Minibinder design against a bacterial HTH deoR-type domain-containing protein

Target sequence: MNTTDRRMEIINILLVRRRTTARELAEEFGVTTRTIRNDIQALSPGYPIYTQQGGAGGIFIGEDYKPYINTLSSDELDTLCEIYRQAEGTHKKILLQILNKYGPDKLEV

Starting binder: SPKYIYTYEAEFRGEKWILVFNEIKKQAFVWINGKYEFVLKFSSYERMLRFLRRNGFKFRLIKKRKL

A model of the two together, with the target as the first chain:
């Protein structure tokens, strides 16, 4: 696993688990804890990652952090969908293009 | 070769997850208990499945749609 893929997966782990440790990550990826600490330092300018010491400590990501990578937020999606329902002609066509490009592709859950 | 959108139903830490993986976007859109929460990024469908297994998700495919 290369460094870029490992760092991407660290973010996924933090989003899913909310908490981990350098030891746990090092064991999971088969690398040293120094390598993991370097990864966390490299990620910190772009992500709200923080650490705490002690028994309840570890590596965390901000509790309200919800990255919208090339997608709409919930409020943006709701607002654009509402406007789309009322729109006609060219506006409706362009709004649909925006929703299809950046949203969850209108997939049902 | 064809690309797909995969919809998974899953359980993690007692909560119901829906994951929608777009194989072209390389993104899994995530709903937890019916609310859209975040997007996970995976370089492939196989890596998403491996991630779900390694993290202890119970999961099953419920829909596959060709792009």
């Amino acid at each position: 696993m290369n460094t870029t893929d490992r760092r991407m997966e660290i973010i996924n782990i933090l989003l899913v688990r909310r908490r981990t440790t350098a030891r746990e990550l090092a064991e999971e990826f088969g690398v040293t804890t120094r390598t993991i600490r370097n990864d966390i330092q490299a990620l910190s300018p772009g992500y709200p990652i923080y650490t705490q010491q002690g028994g309840a400590g570890g590596i965390f990501i901000g509790e309200d952090y919800k990255p919208y990578i090339n997608t709409l937020s919930s409020d943006e999606l709701d607002t654009l969908c509402e406007i789309y329902r009322q729109a006609e002609g060219t506006h409706k066509k362009i709004l649909l293009q925006i929703l299809n490009k950046y949203g969850p592709d209108k997939l049902e859950v | 070769s064809p690309k797909y959108i995969y919809t998974y139903e899953a359980e993690f830490r007692g909560e119901k997850w829906i994951l929608v993986f777009n194989e072209i976007k390389k993104q899994a859109f995530v709903w937890i208990n019916g609310k859209y929460e975040f997007v996970l990024k995976f370089s492939s469908y196989e890596r998403m499945l491996r991630f779900l297994r390694r993290n202890g998700f119970k999961f099953r495919l419920i829909k596959k749609r060709k792009l």

All structures and binding effects described here were predicted by computation, and none was measured.

1. V39D+N55Q was made on the starting binder, the first template. Val39, on strand 4, grazed target Leu15, Pro67 and Thr71, and helix residue Asn55 hydrogen-bonded to target Arg17. Computed against the template, the candidate was positive for binding and replaced it. Asp39 remained peripheral and Gln55 kept the Arg17 bond. Elsewhere, binder Ile5 and Val20 reached target Glu108 and binder Asn22 bonded to target Asp105, while several salt bridges disappeared. Neither changed site clearly explained the gain.

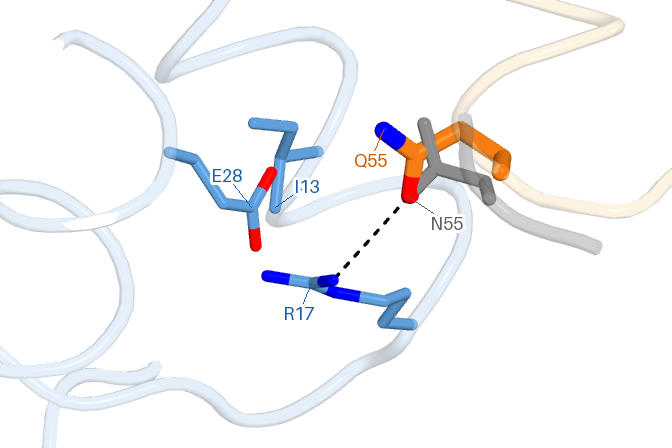
N55Q near target Ile13, Arg17 and Glu28, with the old side chain gray, the new one orange and target residues blue. In every panel, a dashed line is a polar contact in that particular model; a bond that most other predictions lack is treated as absent in the text.

2. F29I+Y36F+F38M+R47K altered three strand aromatics and a helix residue. Phe29 lay against target Pro104 and Asp105, Tyr36 met target Ser74 and Pro104, Phe38 covered target Leu15, and Arg47 paired with target Asp5. The changes yielded a looser predicted binder. Met38 and Lys47 kept their partners, but the binder moved, leaving Ile29 grazing target Thr71 and Phe36 against target Ser73. Losing aromatic cover over Pro104 may have contributed.

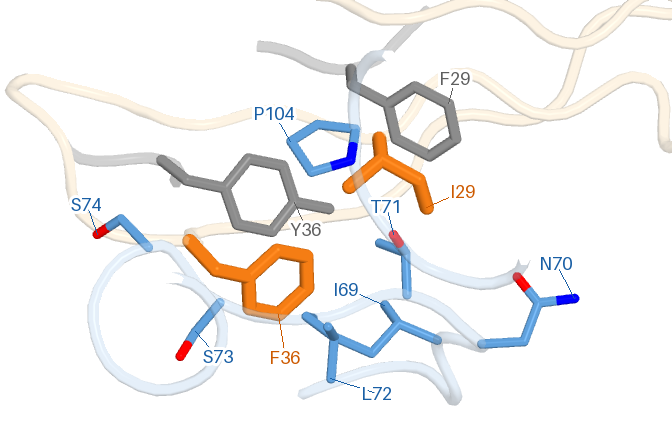
Y36F and F29I beside target Ile69 through Ser74 and Pro104.

3. W17M+Q55D changed Trp17, which rested on target Val16 from strand 2, and Gln55, the partner of target Arg17. The complex was predicted to bind far less tightly than the template. Asp55 formed a salt bridge with Arg17, but Met17 made no lasting contact. The new charge pair probably could not offset uncovering a hydrophobic residue, although the changes were not separated.

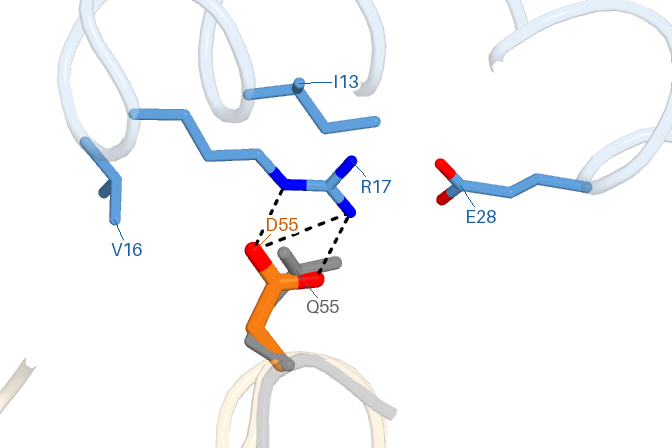
Q55D with target Ile13, Val16, Arg17 and Glu28.

4. K25R+F51H+R54K+K63Q touched both ends of the interface. Loop residue Lys25 paired with target Asp105 and bonded to nearby backbone, and Lys63 paired with target Glu108. On the binder helix, Phe51 sat among target Glu9, Asn12, Ile13 and Val16, and Arg54 bonded to the backbone of target Glu28. The computed effect was strongly negative for binding. Lys54 kept its bond, but Arg25 and Gln63 formed no salt bridges, and His51 retained only Asn12 and Ile13. The smaller, more polar ring plausibly suited this partly hydrophobic patch less well.

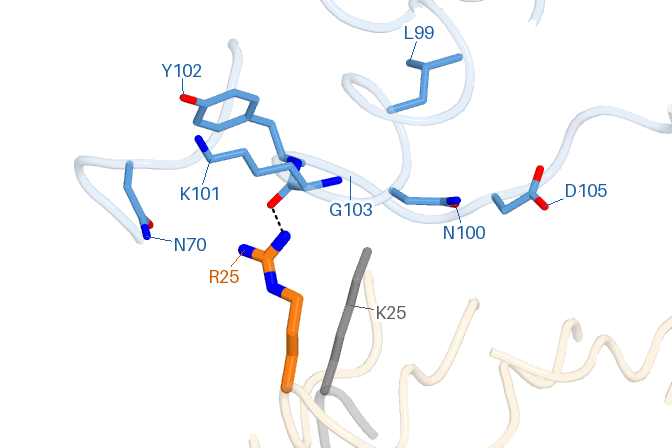
K25R with target Asn70, Leu99 through Gly103, and Asp105.

5. K63P replaced the strand 5 lysine that held target Glu108 by charge, packing and a hydrogen bond. It gave a much looser predicted binder. Pro63 lost touch with the target, the binder shifted, and its Ile5, Ile18 and Val20 left target Glu108 and Val109. Proline lacks a backbone NH and fits strands poorly, so the damage probably went beyond the missing charge.

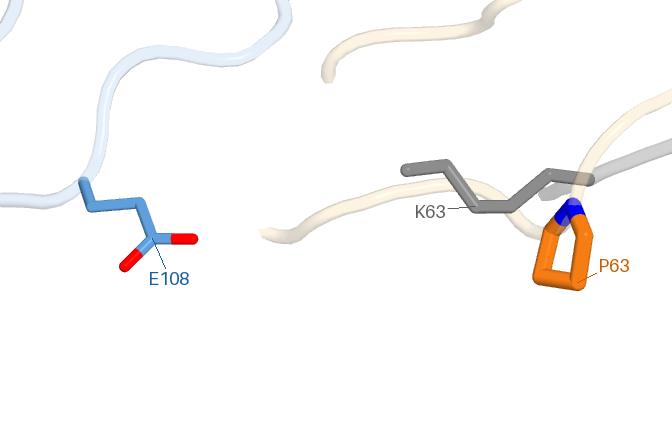
K63P beside target Glu108.

6. D39E+R54K changed Asp39, at the fringe of target Leu15 and Pro67, and Arg54, bonded to the target Glu28 backbone. The modelled complex bound less tightly than the template. Both new side chains only brushed the target, and the binder settled differently, losing contacts at target Glu108 and Val109. Both charges were conserved, so side-chain length or shape may have mattered.

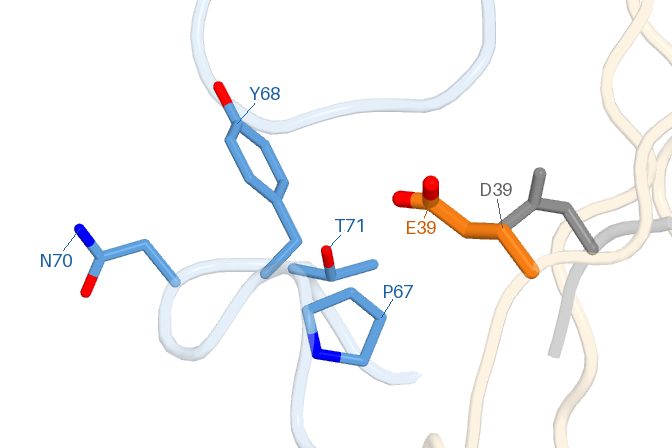
D39E near target Pro67, Tyr68, Asn70 and Thr71.

7. V20I+F38G enlarged Val20, a strand 2 residue against target Glu108, and removed the Phe38 ring from target Leu15. Relative to the template, the computed outcome was negative for binding. Ile20 kept Glu108 and added target Pro104, while Gly38 contacted nothing consistently. Glycine was the likelier liability, since it left Leu15 less covered and tends to destabilize strands.

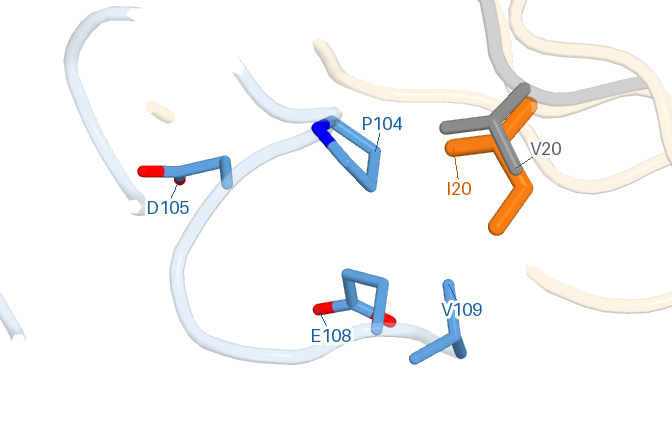
V20I with target Pro104, Asp105, Glu108 and Val109.

8. F12N+F29V+D39N+F57Y changed Phe12 and Phe57, both against target Val16, along with Phe29 on target Pro104 and Asp105 and the peripheral Asp39. Together they yielded a far looser predicted binder. Asn12 and Tyr57 of the binder lost Val16, Val29 and Asn39 made only glancing contacts, and the binder was displaced. Weakening two hydrophobic patches at once was the likely cause.

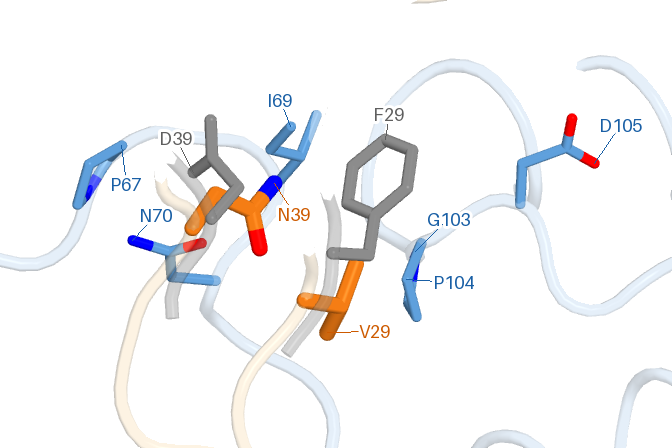
D39N and F29V with target Pro67, Ile69, Asn70 and Gly103 through Asp105.

9. F38K put a charge where Phe38 lay against target Leu15. The complex was predicted to bind much less tightly than the template. Lys38 hydrogen-bonded to the Leu15 backbone, and the distant salt bridge from binder Lys25 to target Asp105 was lost. An exposed hydrogen bond was probably poor compensation for the ring's nonpolar packing.

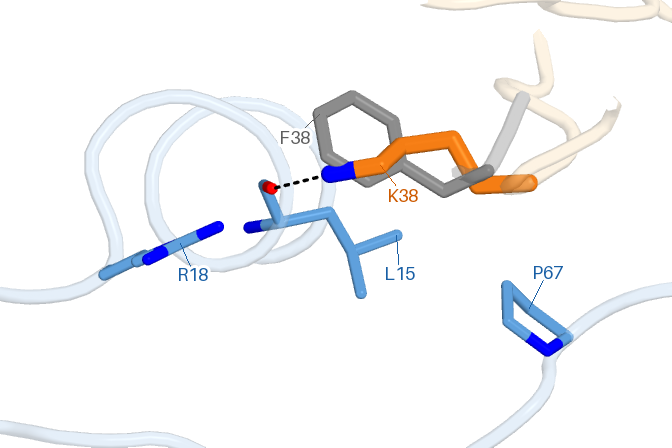
F38K with target Leu15, Arg18 and Pro67.

10. I5W+F42N changed Ile5, which met target Asp105 and Glu108 from strand 1, and Phe42, which met target Asn12 from strand 4. The computed result was sharply negative for binding. In a rearranged complex, Trp5 reached target Leu77, Cys81 and Leu107, while Asn42 only skimmed the target. The new hydrophobic contacts apparently did not repay the loss of established ones, including the salt bridge from binder Lys25.

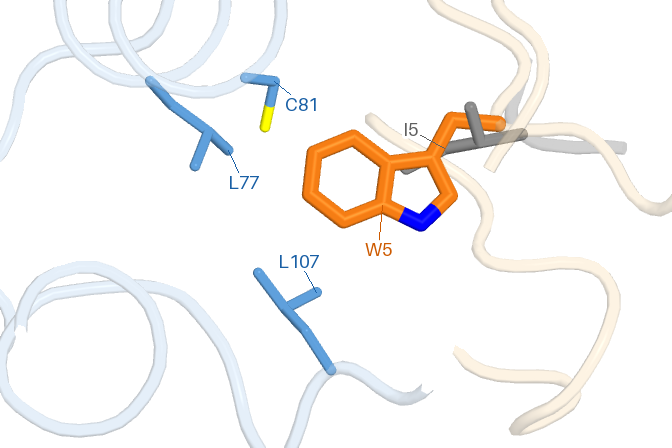
I5W near target Leu77, Cys81 and Leu107, with the old binder laid onto the new pose.

11. K25H+F29A+F42Y+R54Y changed Lys25 and Phe29, both at the target loop around Asp105, plus Phe42 at target Asn12 and Arg54 at target Glu28. These changes gave a much looser predicted binder. It could not be placed reliably, so its contacts were unknown. Removing both a charge and a ring from the same target loop may have cost it an anchor.

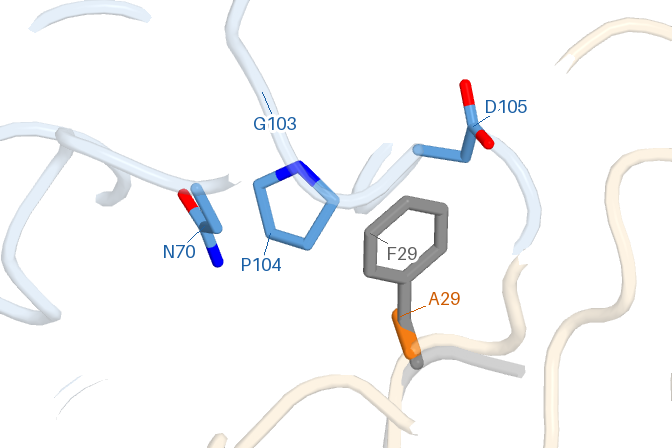
F29A near target Asn70 and Gly103 through Asp105, with the variant laid onto the earlier design's pose.

12. I18V+F57V shortened Ile18, on strand 2 against target Val109, and Phe57, in a loop against target Val16. The modelled complex bound less tightly than the template. Neither valine kept a target contact, and binder Arg13 let go of target Arg17. The smaller side chains seemed unable to span the gaps.

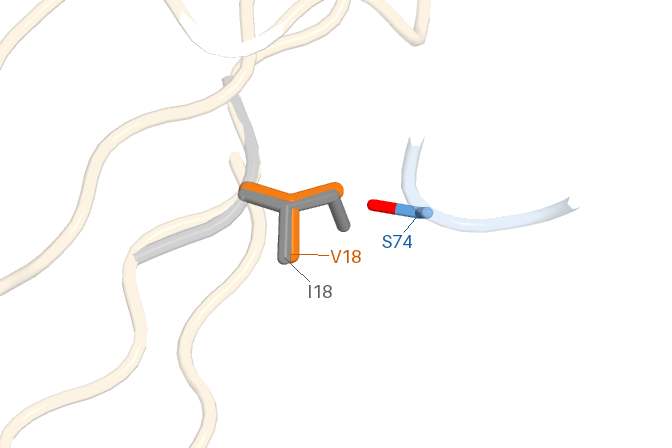
I18V and target Ser74, with the old binder laid onto the new pose.

13. F38W enlarged the ring that covered target Leu15. Computed against the template, it was negative for binding. Trp38 kept Leu15 and added target Pro67, but binder Ile5, Ile18 and Val20 lost their hold on target Glu108 and Val109. The extra bulk may have disturbed the fit across the sheet, suggesting that size mattered here as well as hydrophobicity.

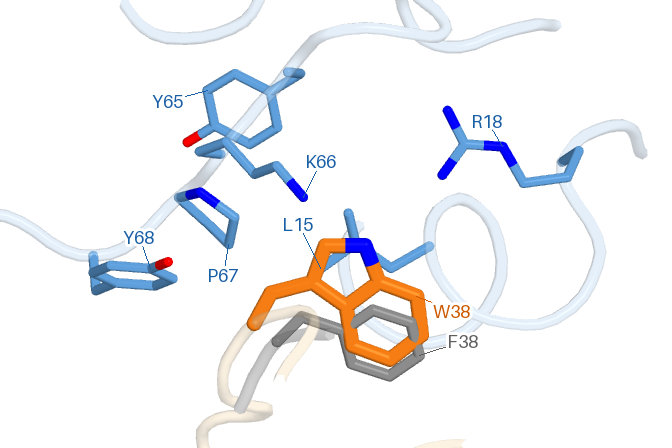
F38W with target Leu15, Arg18 and Tyr65 through Tyr68.

14. R54K was tried alone, on the helix arginine bonded to the target Glu28 backbone. It yielded a predicted binder about equivalent to the template and was not adopted. Lys54 made the same bond, so either basic residue appeared adequate. This suggested that the losses in candidates 4 and 6 came mainly from their other changes, meaning D39E in candidate 6.

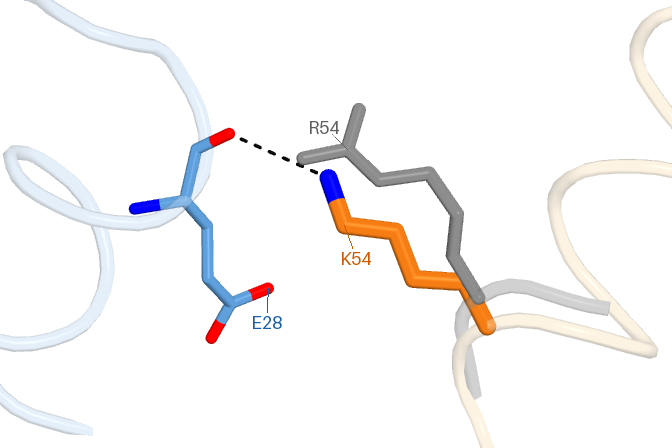
R54K beside target Glu28.

15. W31Y changed the strand 3 tryptophan lying against target Pro104, Lys106 and Val109. The complex was predicted to bind more tightly, and the candidate became the template. Tyr31 hydrogen-bonded to the target Asp105 backbone, and binder Gln27 gained bonds to target Ile69 and Thr71. A smaller ring with a hydroxyl probably suited the exposed backbone of this target loop better.

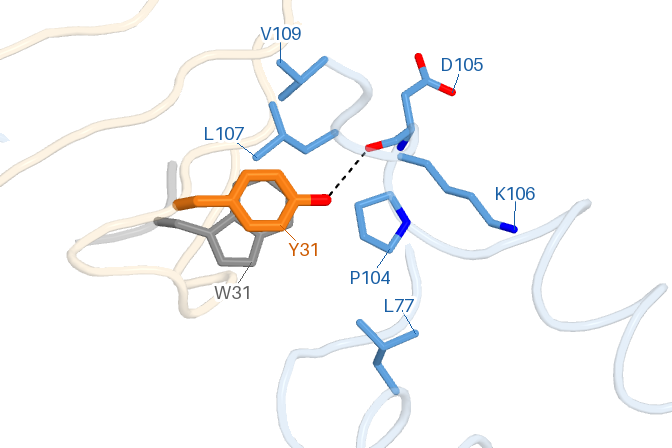
W31Y with target Leu77, Pro104 through Leu107, and Val109.

16. F12L+N22Q changed Phe12, on strand 1 against target Val16, and Asn22, hydrogen-bonded from strand 2 to target Asp105. The computed outcome was negative for binding. Leu12 only grazed Val16, neighboring Arg13 lost target Arg17, and Gln22 switched to the target Gly103 backbone. Both replacements were conservative, so these sites may depend on exact reach.

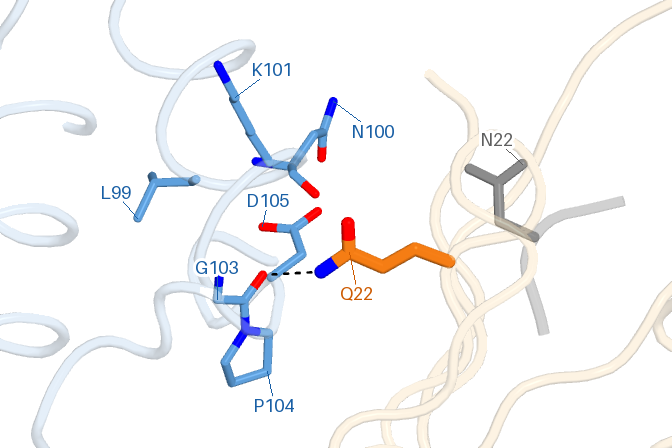
N22Q with target Leu99 through Lys101 and Gly103 through Asp105.

17. Q27L+K41Q+S44T+K63E changed Gln27, bonded to target Ile69 and Thr71; Lys41, against target Met8, Asn12 and Ile69; Ser44, which had no regular contact; and Lys63, paired with target Glu108. The set yielded a tighter predicted binder and became the template. Leu27 lay against Ile69, Gln41 kept the lysine's contacts, and Thr44 stayed clear. Glu63 found a new partner in target Lys106, and binder Ile18 regained target Val109. Nonpolar packing and the new charge pair may both have helped, but no change was isolated.

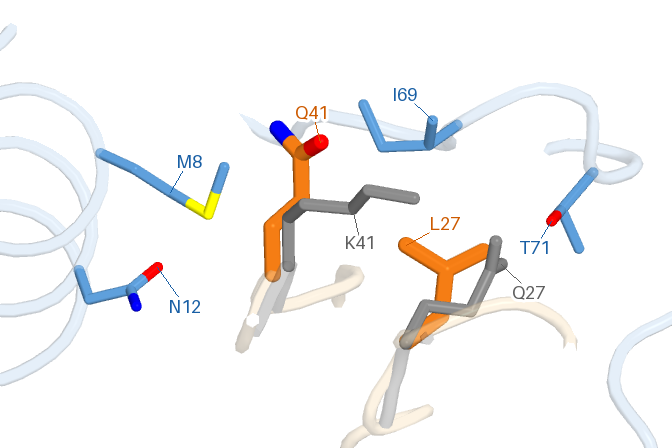
K41Q and Q27L with target Met8, Asn12, Ile69 and Thr71.

18. Y36M+F38I+R54V+F57L introduced four aliphatic side chains. Tyr36 by then touched target Tyr68, Thr71, Ser73, Ser74, Leu77 and Pro104, and Phe38 lay against target Lys66 and Pro67. Arg54 brushed target Glu28, and Phe57 met target Val16. The modelled complex bound far less tightly than the template. Met36 and Leu57 lost contact, Ile38 met target Leu15, and Val54 stayed marginal. Giving up the broad Tyr36 footprint was probably a major cost.

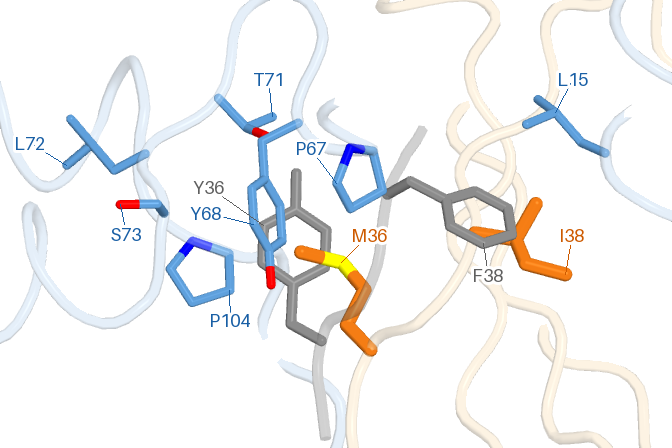
Y36M and F38I with target Leu15, Pro67, Tyr68, Thr71 through Ser73, and Pro104.

Candidate 17 was the best overall, carrying V39D+N55Q+W31Y+Q27L+K41Q+S44T+K63E. It was predicted to bind far better than the starting binder, with a confidently modelled interface.

Final binder: SPKYIYTYEAEFRGEKWILVFNEIKKLAFVYINGKYEFDLQFSTYERMLRFLRRQGFKFRLIEKRKL

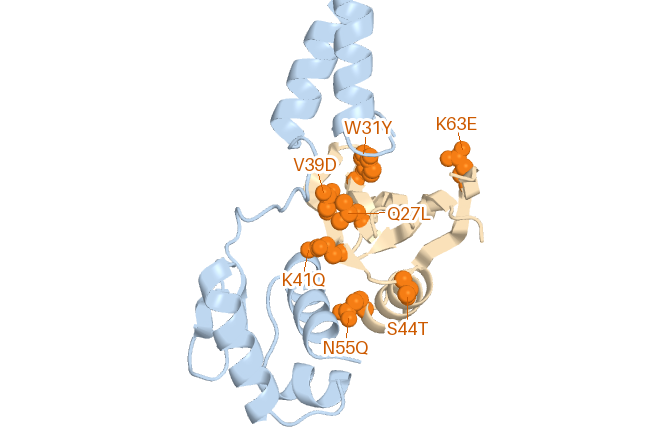
The final complex, with the target pale blue, the binder pale orange and side chains that differ from the start as orange spheres.

The predictions favored large nonpolar side chains over the target helix bearing Asn12, Ile13, Leu15 and Val16, supplied by binder Phe12, Trp17, Leu40, Phe42, Phe51 and Phe57. Binder Arg47 and Gln55 bordered this patch, meeting target Asp5 and Arg17. Along target Lys66 through Ser74, the preferred binder offered Tyr36, Phe38, a short acidic Asp39 and nonpolar Leu27. At target Pro104 through Val109, it used aromatic Phe29 and Tyr31 and aliphatic Ile18, with Asn22 and Lys25 facing target Asp105 and Glu63 facing target Lys106.

Changes made alone gave the firmest predicted lessons: tyrosine over tryptophan at binder position 31, phenylalanine over lysine or tryptophan at 38, either arginine or lysine at 54, and no proline at 63. The other preferences rested on grouped changes and modelled contacts. Overall, the predictions argued against shrinking or adding polarity to the rings around target Val16, stripping the rings at binder positions 29 and 36, or trading established packing for one new polar bond.